# Side-chain chemistry at a minibinder interface with an Exiguobacterium globin

The site on this globin from Exiguobacterium posed a problem of mixed chemistry. Its largely helical surface set nonpolar side chains among arginines and acidic residues, so a partner had to cover greasy patches while leaving the neighbouring charges paired or solvated.

Target sequence: MLYEDLGQKDALEQLVTRFYNRVYTDDVLRPLFPPDRQRVEQAQIRFLIQLTGGPKQYDGQDERMNLAMIHRLLPIKEVHAVRWIELMTLTIEETIEDTEAATRLIERLRIGAFNVLRICDAHQNG

The binder was a 66-residue miniprotein that faced the site with two helices and the loop between them.

Starting sequence: MLTLEEFDAINDEKKRIYDAALARLDERGESAFDFDGPDKRGPALMRGYINFLAAFQAERARILAQ

Co-folded model of the target and the binder:
């Protein structure tokens, strides 16, 4: 599992902390994120655990519910998805020593970011 | 040579096809995030969609630069 190759929950927590240090100082992304950073980080950690094949917490309600915070009524556009991927890629490269695992994570996150963009475009224009 | 309008119309139809396929996955409870599932249809469909968007954006930029 990718989750184990990355270093499990401890590695994902370190990644999330470093990533949100960048997000909350980034002029493009910061306006999209609420001031309660701890809540955002906890949601991101749960999503990353599931994205990487880690332990599921709920069979009937998966970690996709946490993406609702990202894609609900937020005005997410392509520029935000691209910037998000840029900052996450930099953070993964800084944090994850295993280059092959890092590449696999980046691809899954690119798919995730564009899925959020797709859902937001449908909701905003629908 | 295609006009921008003709190019956009062709790609609007392709996008509609992707949207319908993705909506079916959402309806059946399948997920774009099911990377460890048995058939990986959600992730494969999302990869195709992302590749389509990238190709569309790149070619549209070339047309506009002419």
């Amino acid at each position: 599992m990718l989750y184990e190759d990355l270093g499990q929950k401890d590695a994902l927590e370190q990644l999330v902390t470093r990533f949100y240090n960048r997000v909350y100082t980034d002029d493009v992304l910061r306006p999209l994120f609420p001031p309660d950073r701890q809540r955002v980080e906890q949601a991101q950690i749960r999503f990353l655990i599931q994205l990487t094949g880690g332990p599921k917490q709920y069979d009937g309600q998966d970690e996709r519910m946490n993406l609702a915070m990202i894609h609900r009524l937020l005005p997410i556009k392509e520029v935000h998805a691209v910037r998000w991927i840029e900052l996450m890629t930099l953070t993964i490269e800084e944090t994850i020593e295993d280059t092959e695992a890092a590449t696999r994570l980046i691809e899954r996150l690119r798919i995730g970011a564009f899925n959020v963009l797709r859902i937001c475009d449908a909701h905003q224009n629908g | 040579m295609l006009t921008l309008e003709e190019f956009d119309a062709i790609n609007d139809e392709k996008k509609r096809i992707y949207d319908a396929a993705l909506a079916r996955l959402d309806e059946r409870g399948e997920s774009a995030f099911d990377f460890d599932g048995p058939d990986k249809r959600g992730p494969a469909l999302m990869r195709g969609y992302i590749n389509f968007l990238a190709a569309f954006q790149a070619e549209r930029a070339r047309i506009l630069a002419q």

Every structure and outcome here was computed, and none rests on a binding measurement. Each mutant was built from and compared with the reference, the best design at that point. All changes were made in the binder.

## The two helices and the target's arginines

The first mutant carried L22E in helix 1, where leucine had rested against target R118. For this variant, binding was predicted to deteriorate. No reliable binding geometry emerged. Although glutamate can pair with arginine, the result suggested that nonpolar contact with that long side chain was more useful here.

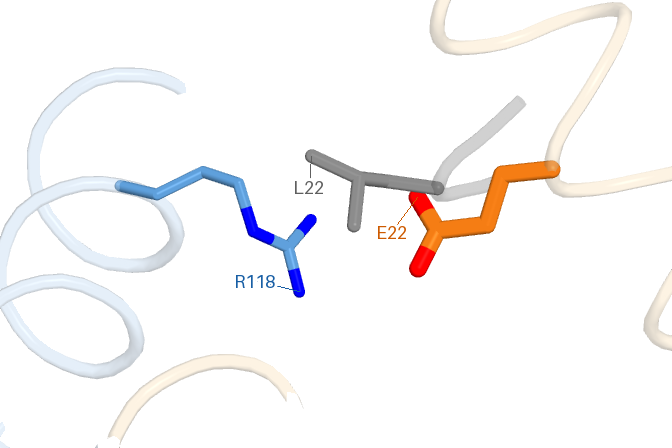
L22E overlaid on the reference pose beside target R118, with the old side chain gray, the new one orange and target residues blue. The close-ups each come from a single predicted structure, whose polar contacts are dashed; the text counts only contacts that most of the models share.

The next mutant combined D36N in the loop with R47A and I50T in helix 2. D36 had formed a salt bridge with target R108, R47 had formed one with target E107, and I50 had lain against target R110, I111 and F114. Swapped into the reference, these changes impaired predicted binding and left the binder's placement uncertain. Two charges and some nonpolar surface disappeared together, so their costs could not be separated.

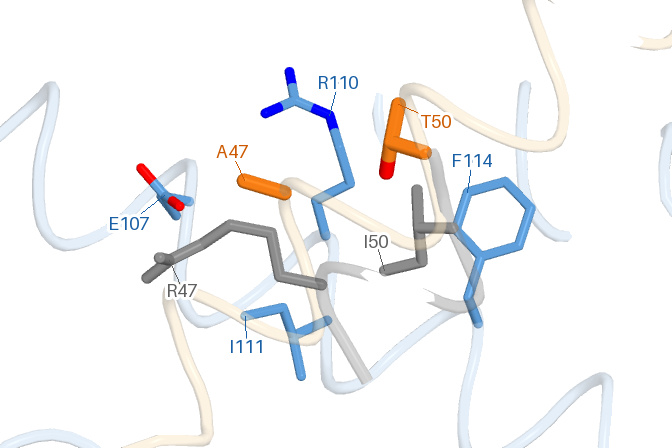
I50T and R47A overlaid on the reference pose, with target E107, R110, I111 and F114.

L22F, E30V and Q57R came together. L22 had contacted target R118, loop residue E30 had no steady partner, and Q57 in helix 2 had grazed target E78. As for this trio, the binder was predicted to end up binding worse. Its position was unresolved; an aromatic ring may have fitted poorly at position 22, but that change was not isolated.

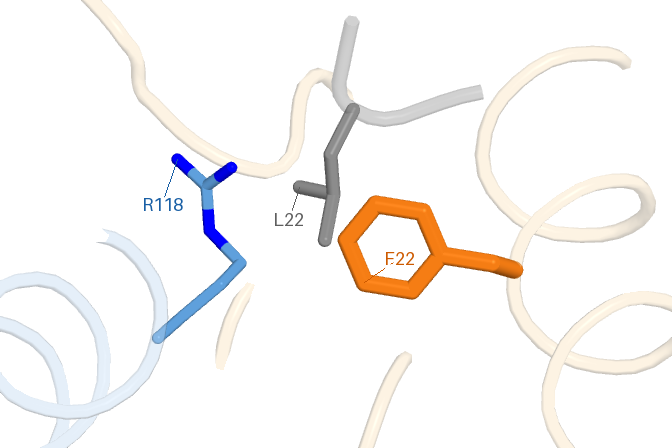
L22F overlaid on the reference pose beside target R118.

Another mutant joined L22E to A32Q and I50K. Alongside the leucine's contact with target R118, the loop alanine had touched target N115, and the isoleucine had covered target R110, I111 and F114. On this prediction, the set would make binding weaker. No dependable complex was obtained. Lysine plausibly suited neither the nonpolar patch nor its arginine, although L22E had already been unfavorable alone.

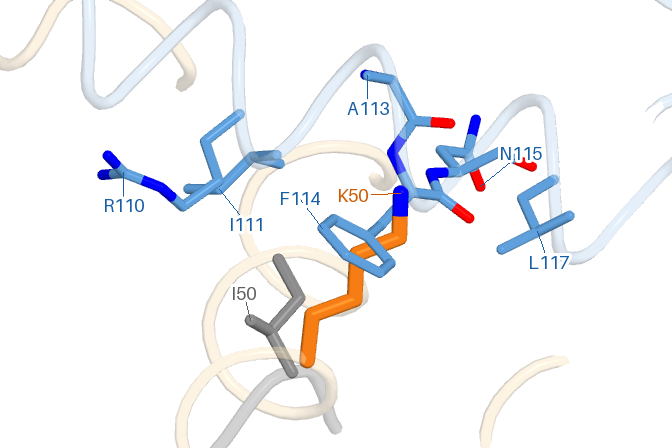
I50K overlaid on the reference pose, with target residues including R110, I111 and F114.

D19N changed a helix 1 aspartate that had made no consistent target contact. After D19N, the binder was predicted to bind far more tightly, and this mutant became the reference. N19 lay against target R118 and hydrogen-bonded to it, while binder D26 lost its salt bridge to the same arginine. A neutral amide is cheaper to withdraw from water than a carboxylate, which may explain why this close contact outweighed the lost ion pair.

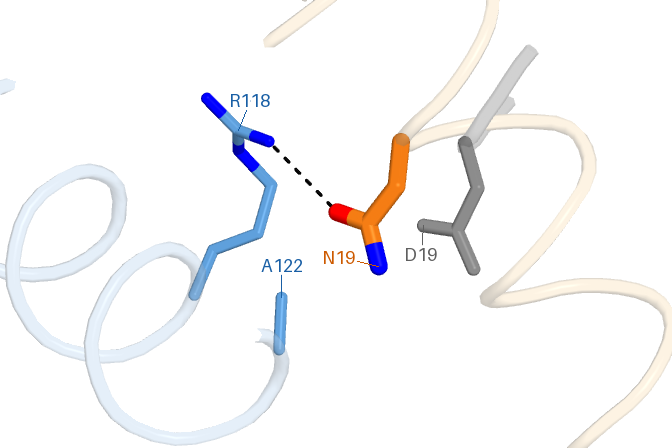
D19N with target R118 and A122.

## The loop and its surroundings

D26M, F33G and Y49I spanned all three binder segments. D26 had only brushed target M65, and Y49 had leaned on target R118. F33 had sat among target F47, R64, M65, A68, G112 and N115, with a backbone hydrogen bond to R64. For this variant, computed binding deteriorated sharply, and the binder could not be placed reliably. Removing so well surrounded a ring, and loosening the loop with glycine, was a plausible cause, though the other changes may have contributed.

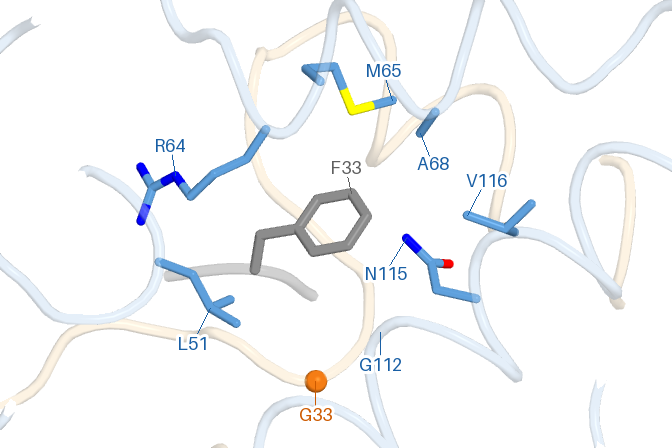
F33G overlaid on the reference pose, with target residues including R64, M65, A68 and G112.

A32K replaced the small loop side chain that touched target N115. Introduced into the reference, it severely impaired predicted binding. There was no trustworthy structure to inspect, but a long, charged side chain may have been hard to accommodate where a methyl group had sat.

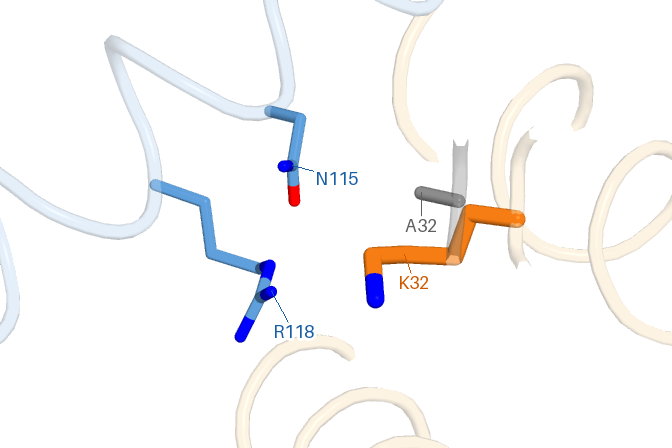
A32K with target N115 and R118.

N19S, A32T and D36Y altered the residues that had, respectively, hydrogen-bonded to target R118, touched target N115 and paired with target R108. With these changes, the modelled binder ended up binding far worse and had no well-defined position. Serine may have been too short to replace the amide, and tyrosine could not preserve a salt bridge, but no single change could be blamed.

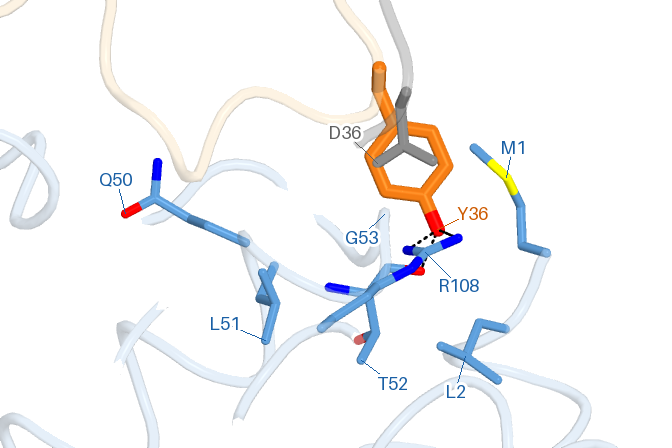
D36Y with target residues including M1, L51, G53 and R108.

F33L, F35Y and D36L all fell in the loop. F33 had occupied the region around target F47, R64 and G112, F35 had contacted target L51, R108 and I111, and D36 had paired with that same R108. On this prediction, the combination would make binding much weaker. The geometry remained undetermined. A smaller side chain, a hydroxyl near nonpolar groups and a missing charge were all possible liabilities.

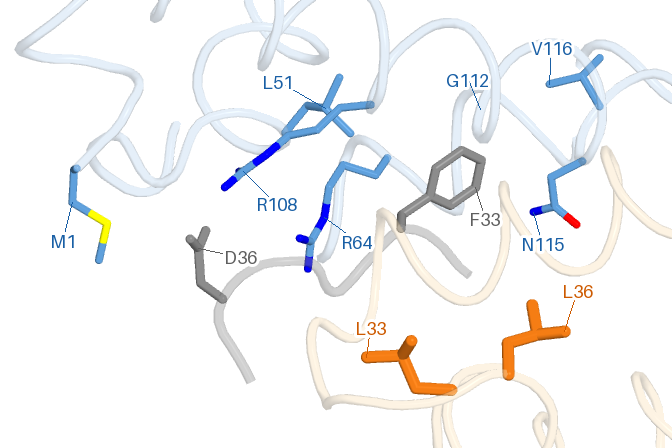
F33L and D36L overlaid on the reference pose, with target residues including L51, R64 and R108.

F33L was then made alone, replacing the ring that reached from target F47 to M65, A68 and N115. After this change, the binder was expected to bind more loosely. Leucine retained target F47, R64 and G112 and the backbone hydrogen bond, and added I111, but lost M65, A68 and N115. Binder D34 gained a salt bridge to target R64, while binder A32 parted from target N115. Leucine apparently filled the space less well than the ring. The milder loss also implicated F35Y, D36L or both in the preceding result.

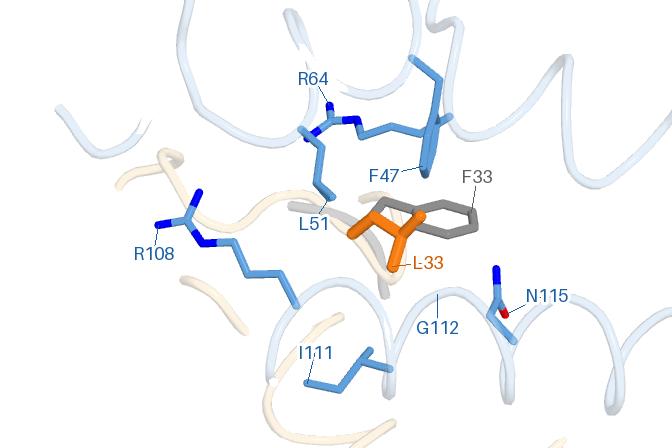
F33L with target residues including F47, R64, I111 and G112.

## The surface around target I111 and N115

M46K changed a helix 2 methionine that had lain across target I111, F114, N115 and R118. For the M46K variant, predicted binding deteriorated greatly, and no convincing arrangement of the complex remained. Lysine is similarly long and flexible, so the likely difficulty was its charge, placed against nonpolar residues and near an arginine.

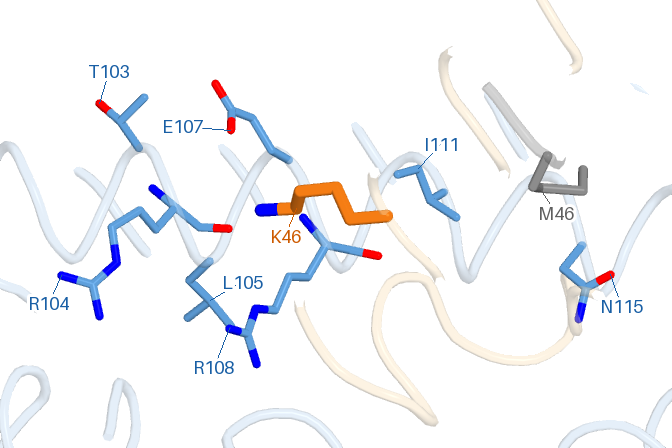
M46K overlaid on the reference pose, with target residues including E107, R108, I111 and N115.

A32V enlarged the loop alanine beside target N115. Swapped into the reference, the change boosted predicted binding and was carried forward with D19N. Valine kept the contact with target N115, and binder F33 now also reached target L51. A compact nonpolar group may have settled the loop more snugly. That reading fitted the poor result with lysine and, less directly, those of the combined mutants bearing polar glutamine or threonine here.

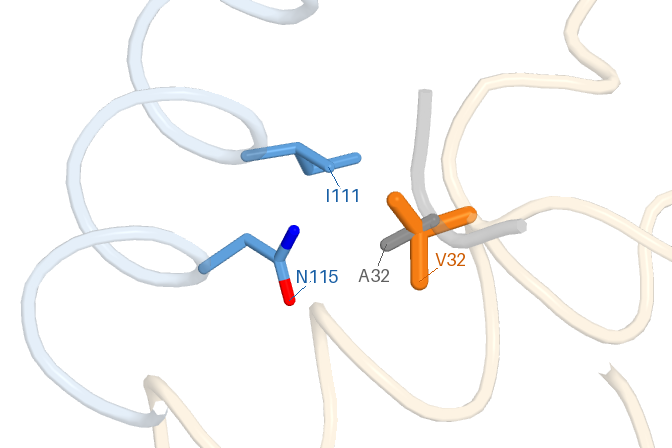
A32V with target I111 and N115.

R47L replaced the helix 2 arginine that had formed a salt bridge with target E107. As for R47L, the binder was expected to end up binding far worse. Its new contacts could not be established, but leucine cannot complement a carboxylate, so loss of the ion pair was the probable reason. The earlier mutant containing R47A was consistent with this.

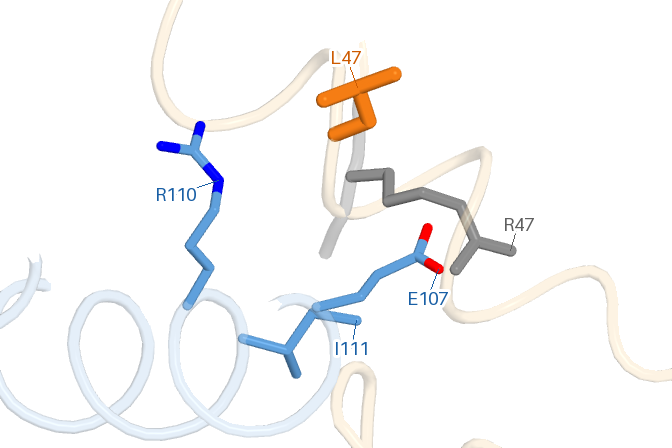
R47L overlaid on the reference pose, with target E107, R110 and I111.

## The margins of the interface

E30I, F52M and Q57R were introduced together. Neither loop residue E30 nor helix 2 residue F52 had a steady target partner, whereas Q57 by now touched and hydrogen-bonded to target E78. On this prediction, the set would make binding stronger, and all three changes entered the reference. R57 lay against target E78 and formed a salt bridge with it, while I30 and M52 still made no lasting contact. Binder V32 also gained target I111, and binder D36 gained target M1. The new ion pair was an attractive explanation, but Q57R was never isolated and had also appeared in an unfavorable combination.

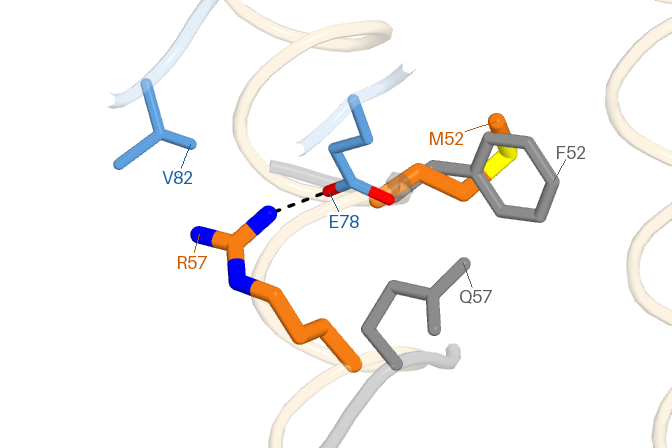
Q57R and F52M with target E78 and V82.

K15R exchanged one positive residue for another in helix 1, where lysine had formed a salt bridge with target D121. After K15R, the binder was predicted to bind more loosely. Arginine only skimmed the aspartate, suggesting that its broader, flat end group could not reproduce the lysine's pairing geometry.

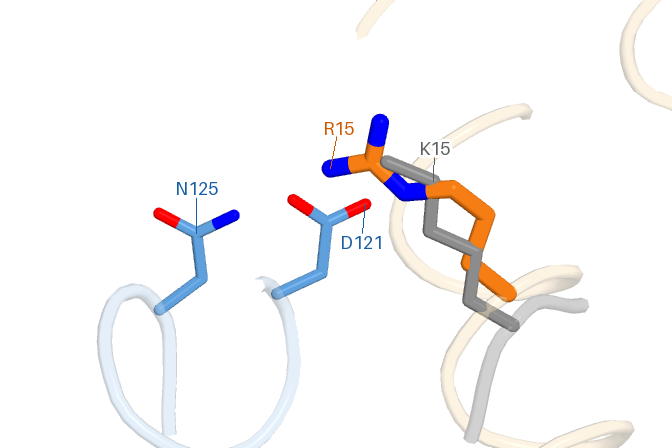
K15R with target D121 and N125.

P43F replaced a helix 2 proline that had made glancing contact with target I111. For this variant, binding was expected to deteriorate. Phenylalanine did settle against that isoleucine, but binder R47 lost contact with it, binder F33 lost target F47, and binder D36 lost target M1. The added bulk, or the loss of proline's backbone constraint, may have displaced these other side chains.

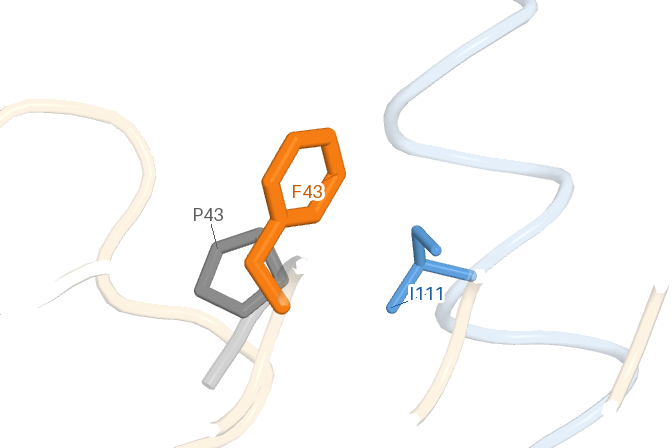
P43F with target I111.

## The interface as a whole

The best design carried D19N, E30I, A32V, F52M and Q57R. It was predicted to bind far better than the starting design, and its interface was modelled with confidence.

Final sequence: MLTLEEFDAINDEKKRIYNAALARLDERGISVFDFDGPDKRGPALMRGYINMLAAFRAERARILAQ

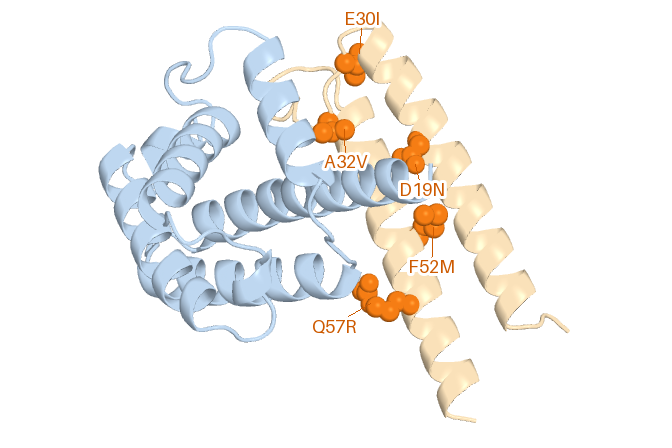
The whole final complex, with the target pale blue, the binder pale orange and side chains that differ from the start as orange spheres.

The predictions favored a nonpolar centre. In the loop, this meant compact V32 against target I111 and N115, aromatic F33 among target F47, L51, R64 and G112, and F35 against target L51, R108 and I111. Helix 2 placed M46 and I50 over target I111 and F114, with L53 also on F114. Target R118 was best met by the neutral amide of N19, together with L22 and Y49.

Around this centre, the favored design paired binder K15, D36, R47 and R57 with target D121, R108, E107 and E78, respectively. Support for positions 35, 36, 49, 50 and 57 came only from contacts and combined changes, and position 53 was never varied. The predictions argued against charge at positions 22, 32 and 46, a smaller side chain at 33, a bulky ring at 43, removal of the charge at 47, and arginine in place of lysine at 15.